# Side-chain replacements in an antibody Fv against bacterial glutaredoxin

The target is a bacterial glutaredoxin: MAKVLTYTVDYCPYCKKAKALLRDKGVDFEDIDITANEDEMREKLSGITGGRTTVPQIFINGVHVGGYTDLKALNDSGKLDEMLAQ

The starting Fv, numbered sequentially along each chain, is: VH: EVQLVQSGAEVKKPGSSVKVSCKASGGSFRRNGYSWVRQAPGQGLEWMGVISIRYGITDYAQKFQGRVTITADESTSTAYMELSSLRSEDTAVYYCARGSREGGPNALAYWGQGTLVTVSS VL: NFMLTQPHSVSESPGKTVTISCTRSSGSFGYAHAQWYQQRPGSAPTTVIYRNSNRPSGVPDRFSGSIDSSSNSASLTISGLKTEDEADYYCQSELESSFYAVFGGGTKLTVL

Co-folded model of the target and the binder:
């Protein structure tokens, strides 16, 4: 089964949307809630995403997918289901 | 210390509007979310809506959609709730509340003192 | 949209333990958290539990919260019941995909 990882903040509405999308697809994902040390963790995100400091950030099988809009685009096109089947 | 101080009681006529203010002190206004909750006499708590200021997002209860507007003014650290087309059943105490940092904008940690709005002819 | 259902009232004797239930009609408490508020007559509400089980500073540890995923319910438990615990108690939660929130109808706790 695909390994899905999210980095999120509790005040972020797109974080809620991303997690809800994954749940609707029946995906078991690990959520890293960065709310408590947001400034430090956003810098870490820059390093592992090639420059992104925003939330949410989604990884599928170690591959950086992007944020919510990227995840939604993959879902709308059917490509997300292909990635999750790996 | 987080404090939420609301504007004073108001008496309104049916068909008019009311705008209740909620001045926040202590902490970062922009990072926080503010909810509005009302309570009619003898009734329970009723969620009206929320603003997440940094992200510019509002959500409103379906019952109030089209009549309620929640806004914020960062320069004065003040949240507002405006309810239009008032009816007698809108008579209630209106509370503002702030979310906890760890729980998000609806994990309400701090409550204003309440504002009584009376709608009568 | 979803509903939160609470019993209208509960009662128990001083020193005993009471549990107030809150059942969610759709969505999951496992993903959307439960909050609990206390309101004494004539006062603004105060928070006793947030995010299912966390107590704000100043709330006694005899107040505890839990969820049960199988029944999709949240519970507020008050042990060592005191007469000052007599109040209305409201559960609250939000949609999984937005900040749209709902309160339960409230439960009047009577301490006899």
């Amino acid at each position: 089964m695909a390994k899905v990882l999210t980095y999120t903040v509790d005040y972020c509405p797109y974080c809620k949307k991303a997690k809800a999308l994954l749940r609707d697809k029946g995906v078991d994902f690990e959520d890293i809630d960065i709310t408590a040390n947001e400034d430090e963790m956003r810098e870490k995100l820059s390093g592992i995403t090639g420059g992104r400091t925003t939330v949410p950030q989604i990884f599928i099988n170690g591959v950086h997918v992007g944020g919510y809009t990227d995840l939604k685009a993959l879902n709308d096109s059917g490509k997300l289901d292909e990635m999750l089947a790996q | 210390e987080v404090q939420l101080v609301q504007s004073g009681a108001e008496v309104k006529k049916p068909g008019s509007s009311v705008k209740v203010s909620c001045k926040a002190s202590g902490g970062s206004f922009r990072r926080n979310g503010y909810s509005w909750v009302r309570q009619a006499p003898g009734q329970g708590l009723e969620w009206m809506g929320v603003i997440s200021i940094r992200y510019g997002i509002t959500d409103y209860a379906q019952k109030f959609q089209g009549r309620v507007t929640i806004t914020a003014d960062e320069s004065t650290s003040t949240a507002y709730m405006e309810l239009s087309s008032l009816r007698s059943e809108d008579t209630a105490v209106y509370y503002c509340a702030r979310g906890s940092r760890e729980g998000g904008p609806n994990a309400l940690a701090y409550w204003g003192q309440g504002t009584l709005v009376t709608v009568s002819s | 949209n979803f509903m939160l259902t609470q019993p209208h009232s509960v009662s128990e004797s001083p020193g005993k333990t009471v549990t107030i239930s809150c059942t969610r009609s759709s969505g999951s408490f496992g993903y959307a958290h439960a909050q609990w508020y206390q309101q004494r007559p004539g006062s603004a509400p105060t928070t006793v539990i947030y995010r299912n089980s966390n107590r704000p500073s100043g709330v006694p540890d005899r107040f505890s919260g839990s969820i049960d995923s199988s029944s999709n319910s949240a519970s507020l438990t008050i042990s060592g019941l005191k007469t000052e615990d007599e109040a209305d108690y409201y559960c609250q939660s939000e949609l999984e995909s937005s900040f749209y929130a709902v309160f339960g109808g409230g439960t009047k706790l009577t301490v006899l």

All structures and binding effects described here are computed predictions, not measurements.

## 1. Light F99E

From what the model says, light F99E likely diminishes binding greatly. Light Phe99, in CDR-L3, lies against target Tyr11, Cys12, Pro13 and Lys16. With glutamate there, the Fv cannot be placed reliably on the target, so there are no new contacts to inspect. A reasonable inference is that this largely nonpolar patch suits an aromatic ring and cannot repay the cost of stripping water from a carboxylate. The starting design is retained.

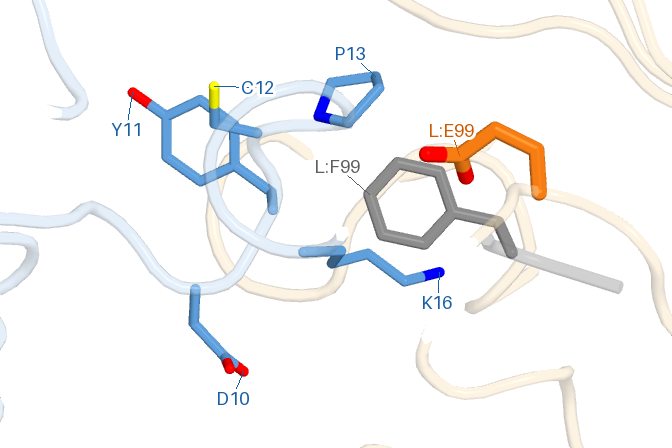
Light F99E, with the old side chain in gray, the new one in orange, and target Asp10, Tyr11, Cys12, Pro13 and Lys16 in blue. Dashes in these pictures mark polar contacts in a single prediction; a bond that most other predictions lack is treated as absent in the text.

## 2. Heavy N32M/S52V/I57Y

Under heavy N32M/S52V/I57Y, the predicted affinity moves upward. In CDR-H2, Ser52 hydrogen-bonds to the backbone of target Tyr11, whereas valine packs against that residue; Tyr57 takes over from isoleucine against target Pro13. In CDR-H1, Asn32 only grazes target Tyr11, and methionine makes no lasting contact.

Elsewhere, heavy Arg31 and Arg54 settle against target Tyr11, Arg54 adding a hydrogen bond, while light Arg51 loses its salt bridges to target Asp10 and Asp33. Closer packing around Tyr11 may outweigh that loss, although no single replacement can be credited. All three are carried forward.

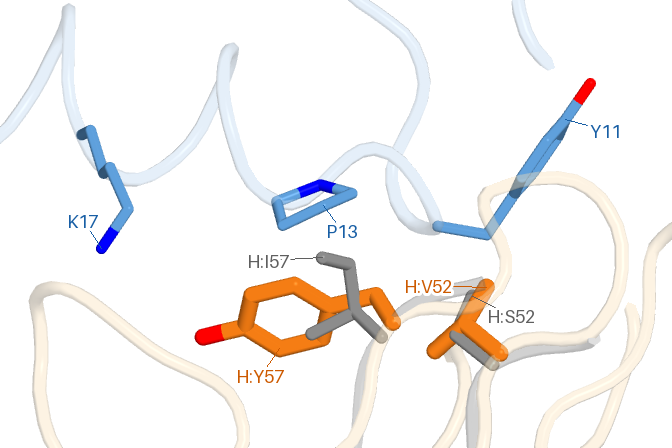
Heavy I57Y and S52V beside target Tyr11, Pro13 and Lys17.

## 3. Heavy R54K/Y55L and light Y31Q

For heavy R54K/Y55L with light Y31Q, the computed affinity is severely compromised. In the best design so far, heavy Arg54 contacts target Tyr11 and pairs with target Glu38, while its CDR-H2 neighbor Tyr55 covers target Tyr11, Cys12 and Pro13. Light Tyr31, in CDR-L1, rests on target Arg23. The mutant yields no trustworthy bound structure. Removing both aromatic rings may sacrifice too much packing, but that effect cannot be separated from the lysine's. None of the replacements is kept.

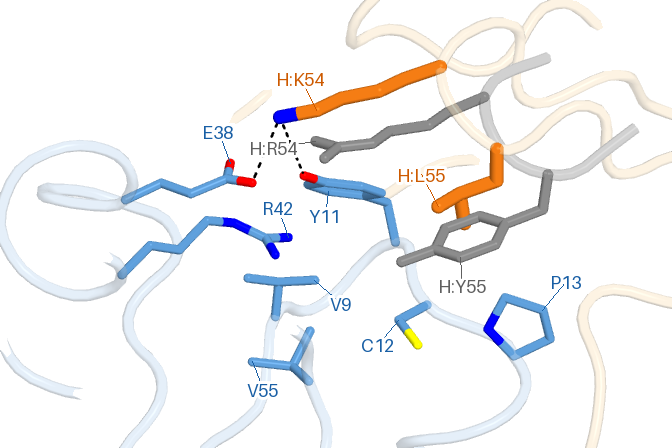
Heavy Y55L and R54K with nearby target residues, including Tyr11, Cys12, Pro13, Glu38 and Arg42.

## 4. Light S97K

Light S97K is expected to render the Fv more potent at binding than the best design so far. Ser97, in CDR-L3, only skims target Pro13, Lys16, Lys17 and Ala20. The longer lysine lies across Ala20 and forms a salt bridge with target Asp24, one helical turn further on. Its hydrocarbon stem and charged tip thus each find a suitable partner, which probably explains the gain even though heavy Arg54 loses its hydrogen bond to target Tyr11. The replacement is carried forward.

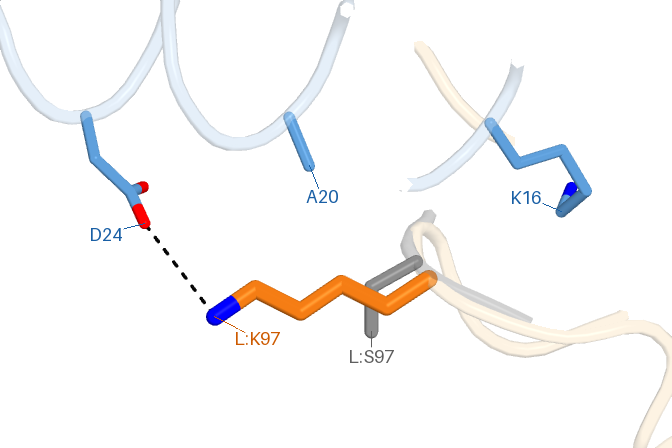
Light S97K beside target Lys16, Ala20 and Asp24.

## 5. Heavy P105N and light Y31W/F99N

Heavy P105N with light Y31W/F99N is predicted to reduce affinity sharply compared with the best design so far. Beforehand, heavy Pro105 in CDR-H3 packs against target Tyr11, light Tyr31 against target Arg23, and light Phe99 against the patch around target Pro13. Afterward, the binding mode is too uncertain to describe. As in mutant 1, a polar side chain replaces light Phe99, again suggesting a need for nonpolar cover, though the other changes may contribute. The mutant is set aside.

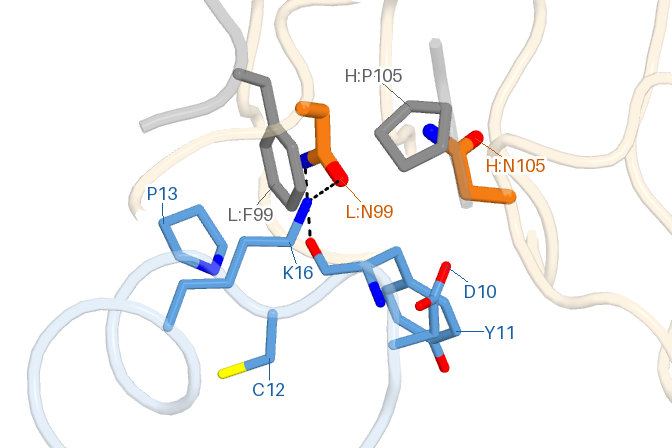
Light F99N and heavy P105N with target Asp10, Tyr11, Cys12, Pro13 and Lys16.

## 6. Heavy G104Y

According to the model, heavy G104Y likely weakens binding by a wide margin. The backbone of Gly104, in CDR-H3, hydrogen-bonds to target Tyr11. Tyrosine gives up that bond and leans on target Asp10, while heavy Arg54 regains its hydrogen bond to Tyr11. Glycine fits tight spaces and adopts backbone angles that other residues resist, so a bulky ring may distort the loop. Glycine stays.

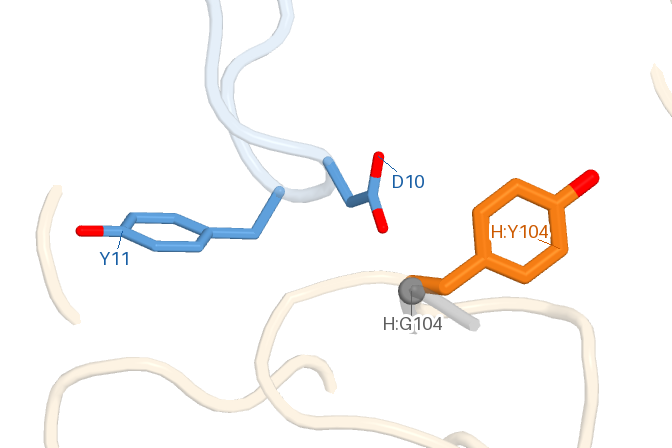
Heavy G104Y beside target Asp10 and Tyr11.

## 7. Heavy P105I

Under heavy P105I, the modelled affinity moves downward. Isoleucine packs against target Tyr11 as proline does. Hydrogen bonds even appear between heavy Arg54 and Tyr11, and through the backbone between light Lys97 and target Lys17. The contacts therefore do not explain the decline; perhaps the proline ring helps hold CDR-H3 in shape. Proline is retained.

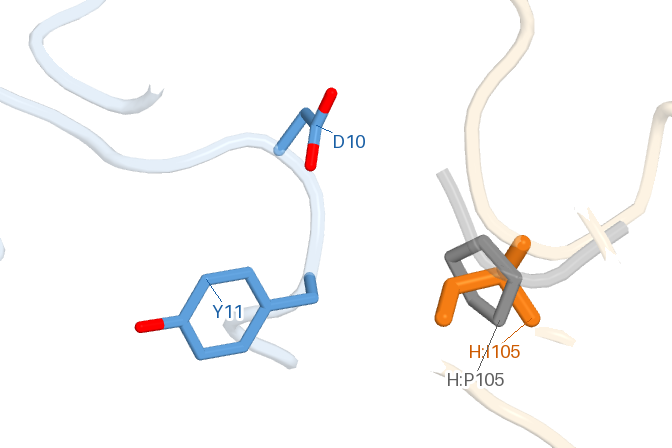
Heavy P105I next to target Asp10 and Tyr11.

## 8. Heavy G104A and light Y31F/L95D

Predicted affinity for heavy G104A with light Y31F/L95D is compromised. Heavy Ala104 loses glycine's backbone hydrogen bond to target Tyr11 and merely brushes target Asp10. Light Phe31 still rests on target Arg23, which light Glu96 now also packs against, and light Asp95 in CDR-L3 preserves leucine's backbone hydrogen bond to target Lys16. Given mutant 6, the alanine is a plausible cause, but it is not tested alone. The best design so far is unchanged.

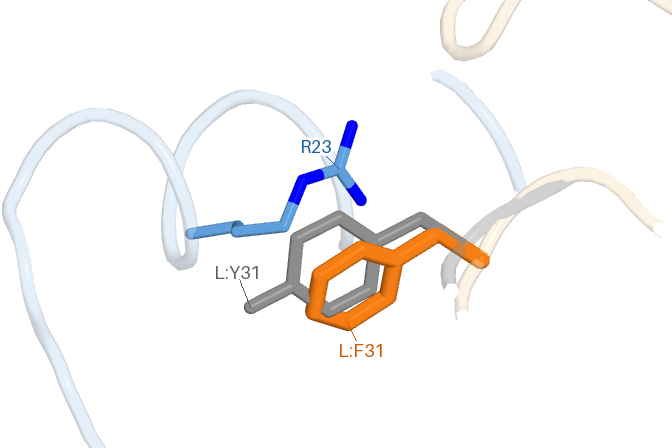
Light Y31F beside target Arg23.

## 9. Heavy R54I

In the model, heavy R54I makes the Fv a more potent binder than the best design so far. Heavy Arg54 forms a salt bridge with target Glu38 but also sits near the positive charge of target Arg42. Isoleucine instead packs against target Tyr11. Heavy Arg101, in CDR-H3, now pairs with Glu38 and lies against target Thr35, although heavy Arg31 comes close to Arg42.

The likely lesson is that a salt bridge can be spared when another residue takes it over and the vacated position supplies nonpolar packing. Isoleucine is carried forward.

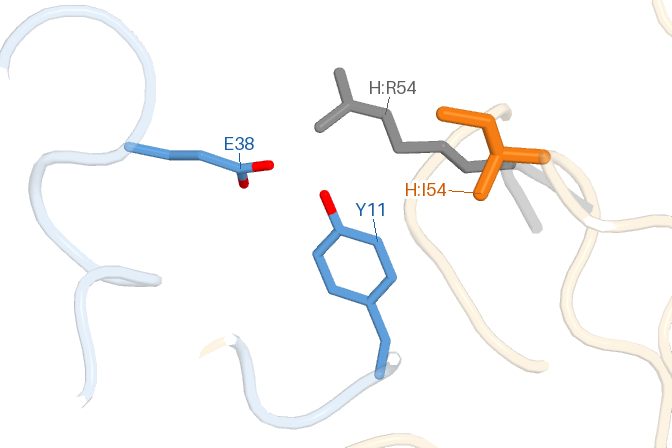
Heavy R54I with target Tyr11 and Glu38.

## 10. Heavy V52I/Y55F/G103Y

Heavy V52I/Y55F/G103Y is predicted to lower affinity greatly relative to the best design so far. Although larger than valine, heavy Ile52 keeps only a glancing contact with target Tyr11. Heavy Phe55 maintains the packing against target Tyr11, Cys12 and Pro13. In CDR-H3, Gly103 grazes target Asp10, whereas tyrosine finds no stable partner.

Heavy Pro105 and light Arg51 gain contacts with Asp10, but heavy Gly104 loses the backbone hydrogen bond it has by now formed with that residue, and heavy Arg31 no longer packs against target Glu38. Added bulk at heavy 52 or 103 may displace the loops. The mutant is not kept.

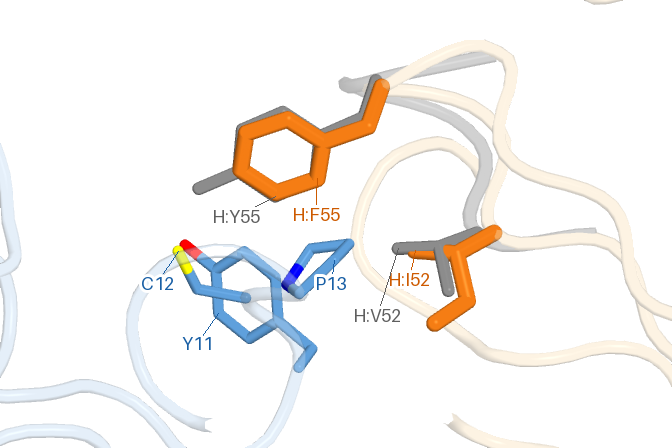
Heavy Y55F and V52I beside target Tyr11, Cys12 and Pro13.

## 11. Light S98N

From what the model says, light S98N likely has little effect on binding. Serine and asparagine at this CDR-L3 position both make a backbone hydrogen bond with target Lys16, an interaction that need not depend on the side chain. Light Lys97 loses its contacts with target Lys17 and Ala20, and heavy Arg101 its packing against target Thr35, without evident cost. Serine stays.

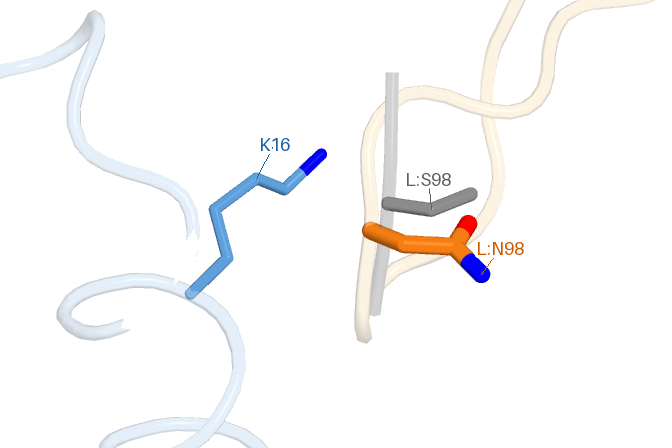
Light S98N next to target Lys16.

## 12. Heavy R31H/G103T and light E94W

Under heavy R31H/G103T with light E94W, the computed affinity falls steeply. Heavy Arg31, in CDR-H1, forms salt bridges with target Glu38 and Asp39; histidine retains only its packing against target Tyr11. Light Glu94, in CDR-L3, pairs with target Lys16, which tryptophan hardly reaches. Heavy Thr103 makes no persistent contact.

Heavy Arg101 also lets go of target Thr35 and Glu38, while heavy Pro105 gains packing against target Asp10. Losing charge pairs on both chains probably accounts for the drop, though each replacement's share is unknown. The mutant is set aside.

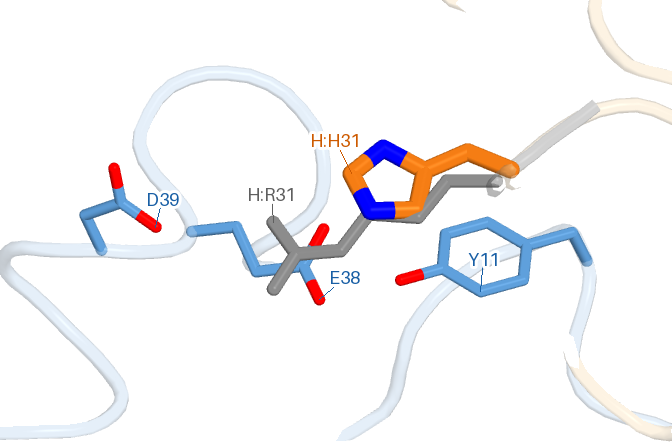
Heavy R31H with target Tyr11, Glu38 and Asp39.

## 13. Light Y31W

Predicted affinity for light Y31W is essentially unaltered. Tryptophan lies against target Arg23, as tyrosine does, and also reaches target Phe29 with no clear benefit. This tolerance suggests that the asparagines were the more damaging changes in mutant 5. Tyrosine is retained.

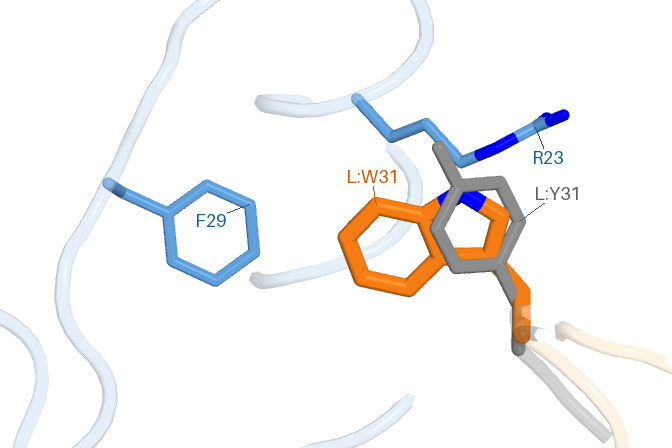
Light Y31W beside target Arg23 and Phe29.

## 14. Heavy R101K/G104S and light E96D

Heavy R101K/G104S with light E96D is expected to leave the Fv less potent at binding than the best design so far. Heavy Arg101 packs against target Thr35, hydrogen-bonds to its backbone and pairs with target Glu38; lysine only brushes Thr35. Heavy Ser104 loses glycine's backbone hydrogen bond to target Asp10. In CDR-L3, Asp96 keeps glutamate's salt bridge to target Arg23 but not its packing against target Ala20, while light Glu94 gains packing against target Lys16.

Conserving charge evidently need not conserve reach or hydrogen bonding, although the loss of glycine could equally explain the result. None of these replacements is kept.

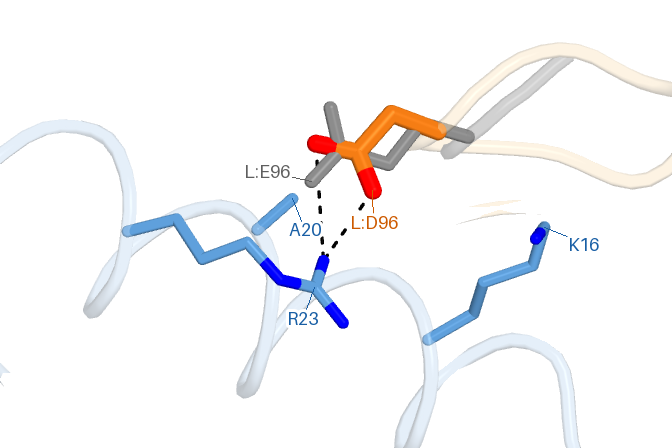
Light E96D with target Lys16, Ala20 and Arg23.

## 15. Heavy Y55M

Heavy Y55M, compared with the best design so far, is predicted to reduce affinity. Methionine touches the same target residues as tyrosine: Tyr11, Cys12 and Pro13. However, heavy Arg31 and Arg101 lose their packing against target Glu38 and Thr35, respectively, even as Arg31 moves clear of target Arg42. A flat, rigid ring may fit this surface and support its neighbors better than a flexible chain. Tyrosine stays.

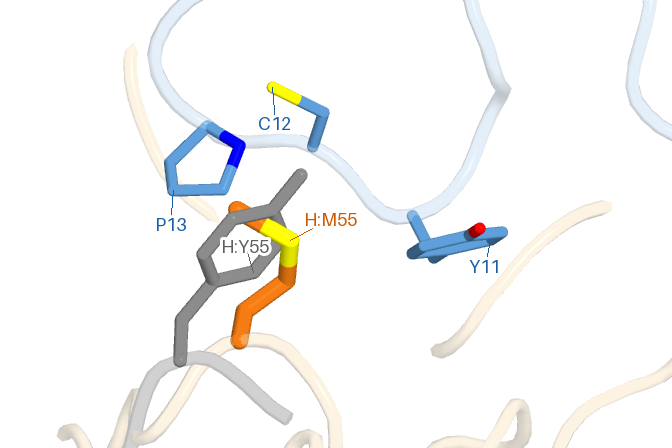
Heavy Y55M beside target Tyr11, Cys12 and Pro13.

## What this target wants from a binder

The best design overall is mutant 9, which carries heavy N32M/S52V/R54I/I57Y and light S97K and is predicted to bind far better than the starting Fv.

Its sequence is: VH: EVQLVQSGAEVKKPGSSVKVSCKASGGSFRRMGYSWVRQAPGQGLEWMGVIVIIYGYTDYAQKFQGRVTITADESTSTAYMELSSLRSEDTAVYYCARGSREGGPNALAYWGQGTLVTVSS VL: NFMLTQPHSVSESPGKTVTISCTRSSGSFGYAHAQWYQQRPGSAPTTVIYRNSNRPSGVPDRFSGSIDSSSNSASLTISGLKTEDEADYYCQSELEKSFYAVFGGGTKLTVL

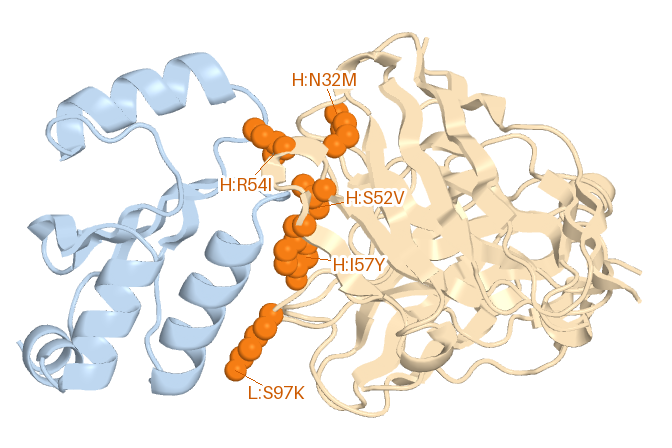
The whole final complex, with the target in pale blue, the Fv in pale orange and the side chains that differ from the start as orange spheres.

The predictions favor close, largely nonpolar cover of target Tyr11, Cys12 and Pro13. In the confidently modelled final interface, this comes from aromatic rings at heavy 55, heavy 57 and light 99, branched aliphatic side chains at heavy 52 and 54, and proline at heavy 105. Glycine is preferred at heavy 104, where the backbone meets the target.

Around this core, they favor long side chains of complementary charge. Heavy Arg31 and Arg101 serve the acidic patch at target Glu38 and Asp39, while light Glu94, Glu96 and Lys97 pair with target Lys16, Arg23 and Asp24, respectively. Light 31 accepts tyrosine or tryptophan, and light 98 serine or asparagine.

Single replacements argue against a carboxylate at light 99, bulk at heavy 104, isoleucine at heavy 105, methionine at heavy 55 and arginine at heavy 54. With less certainty, the combined mutants also argue against enlarging heavy Gly103 or disturbing the outer salt bridges.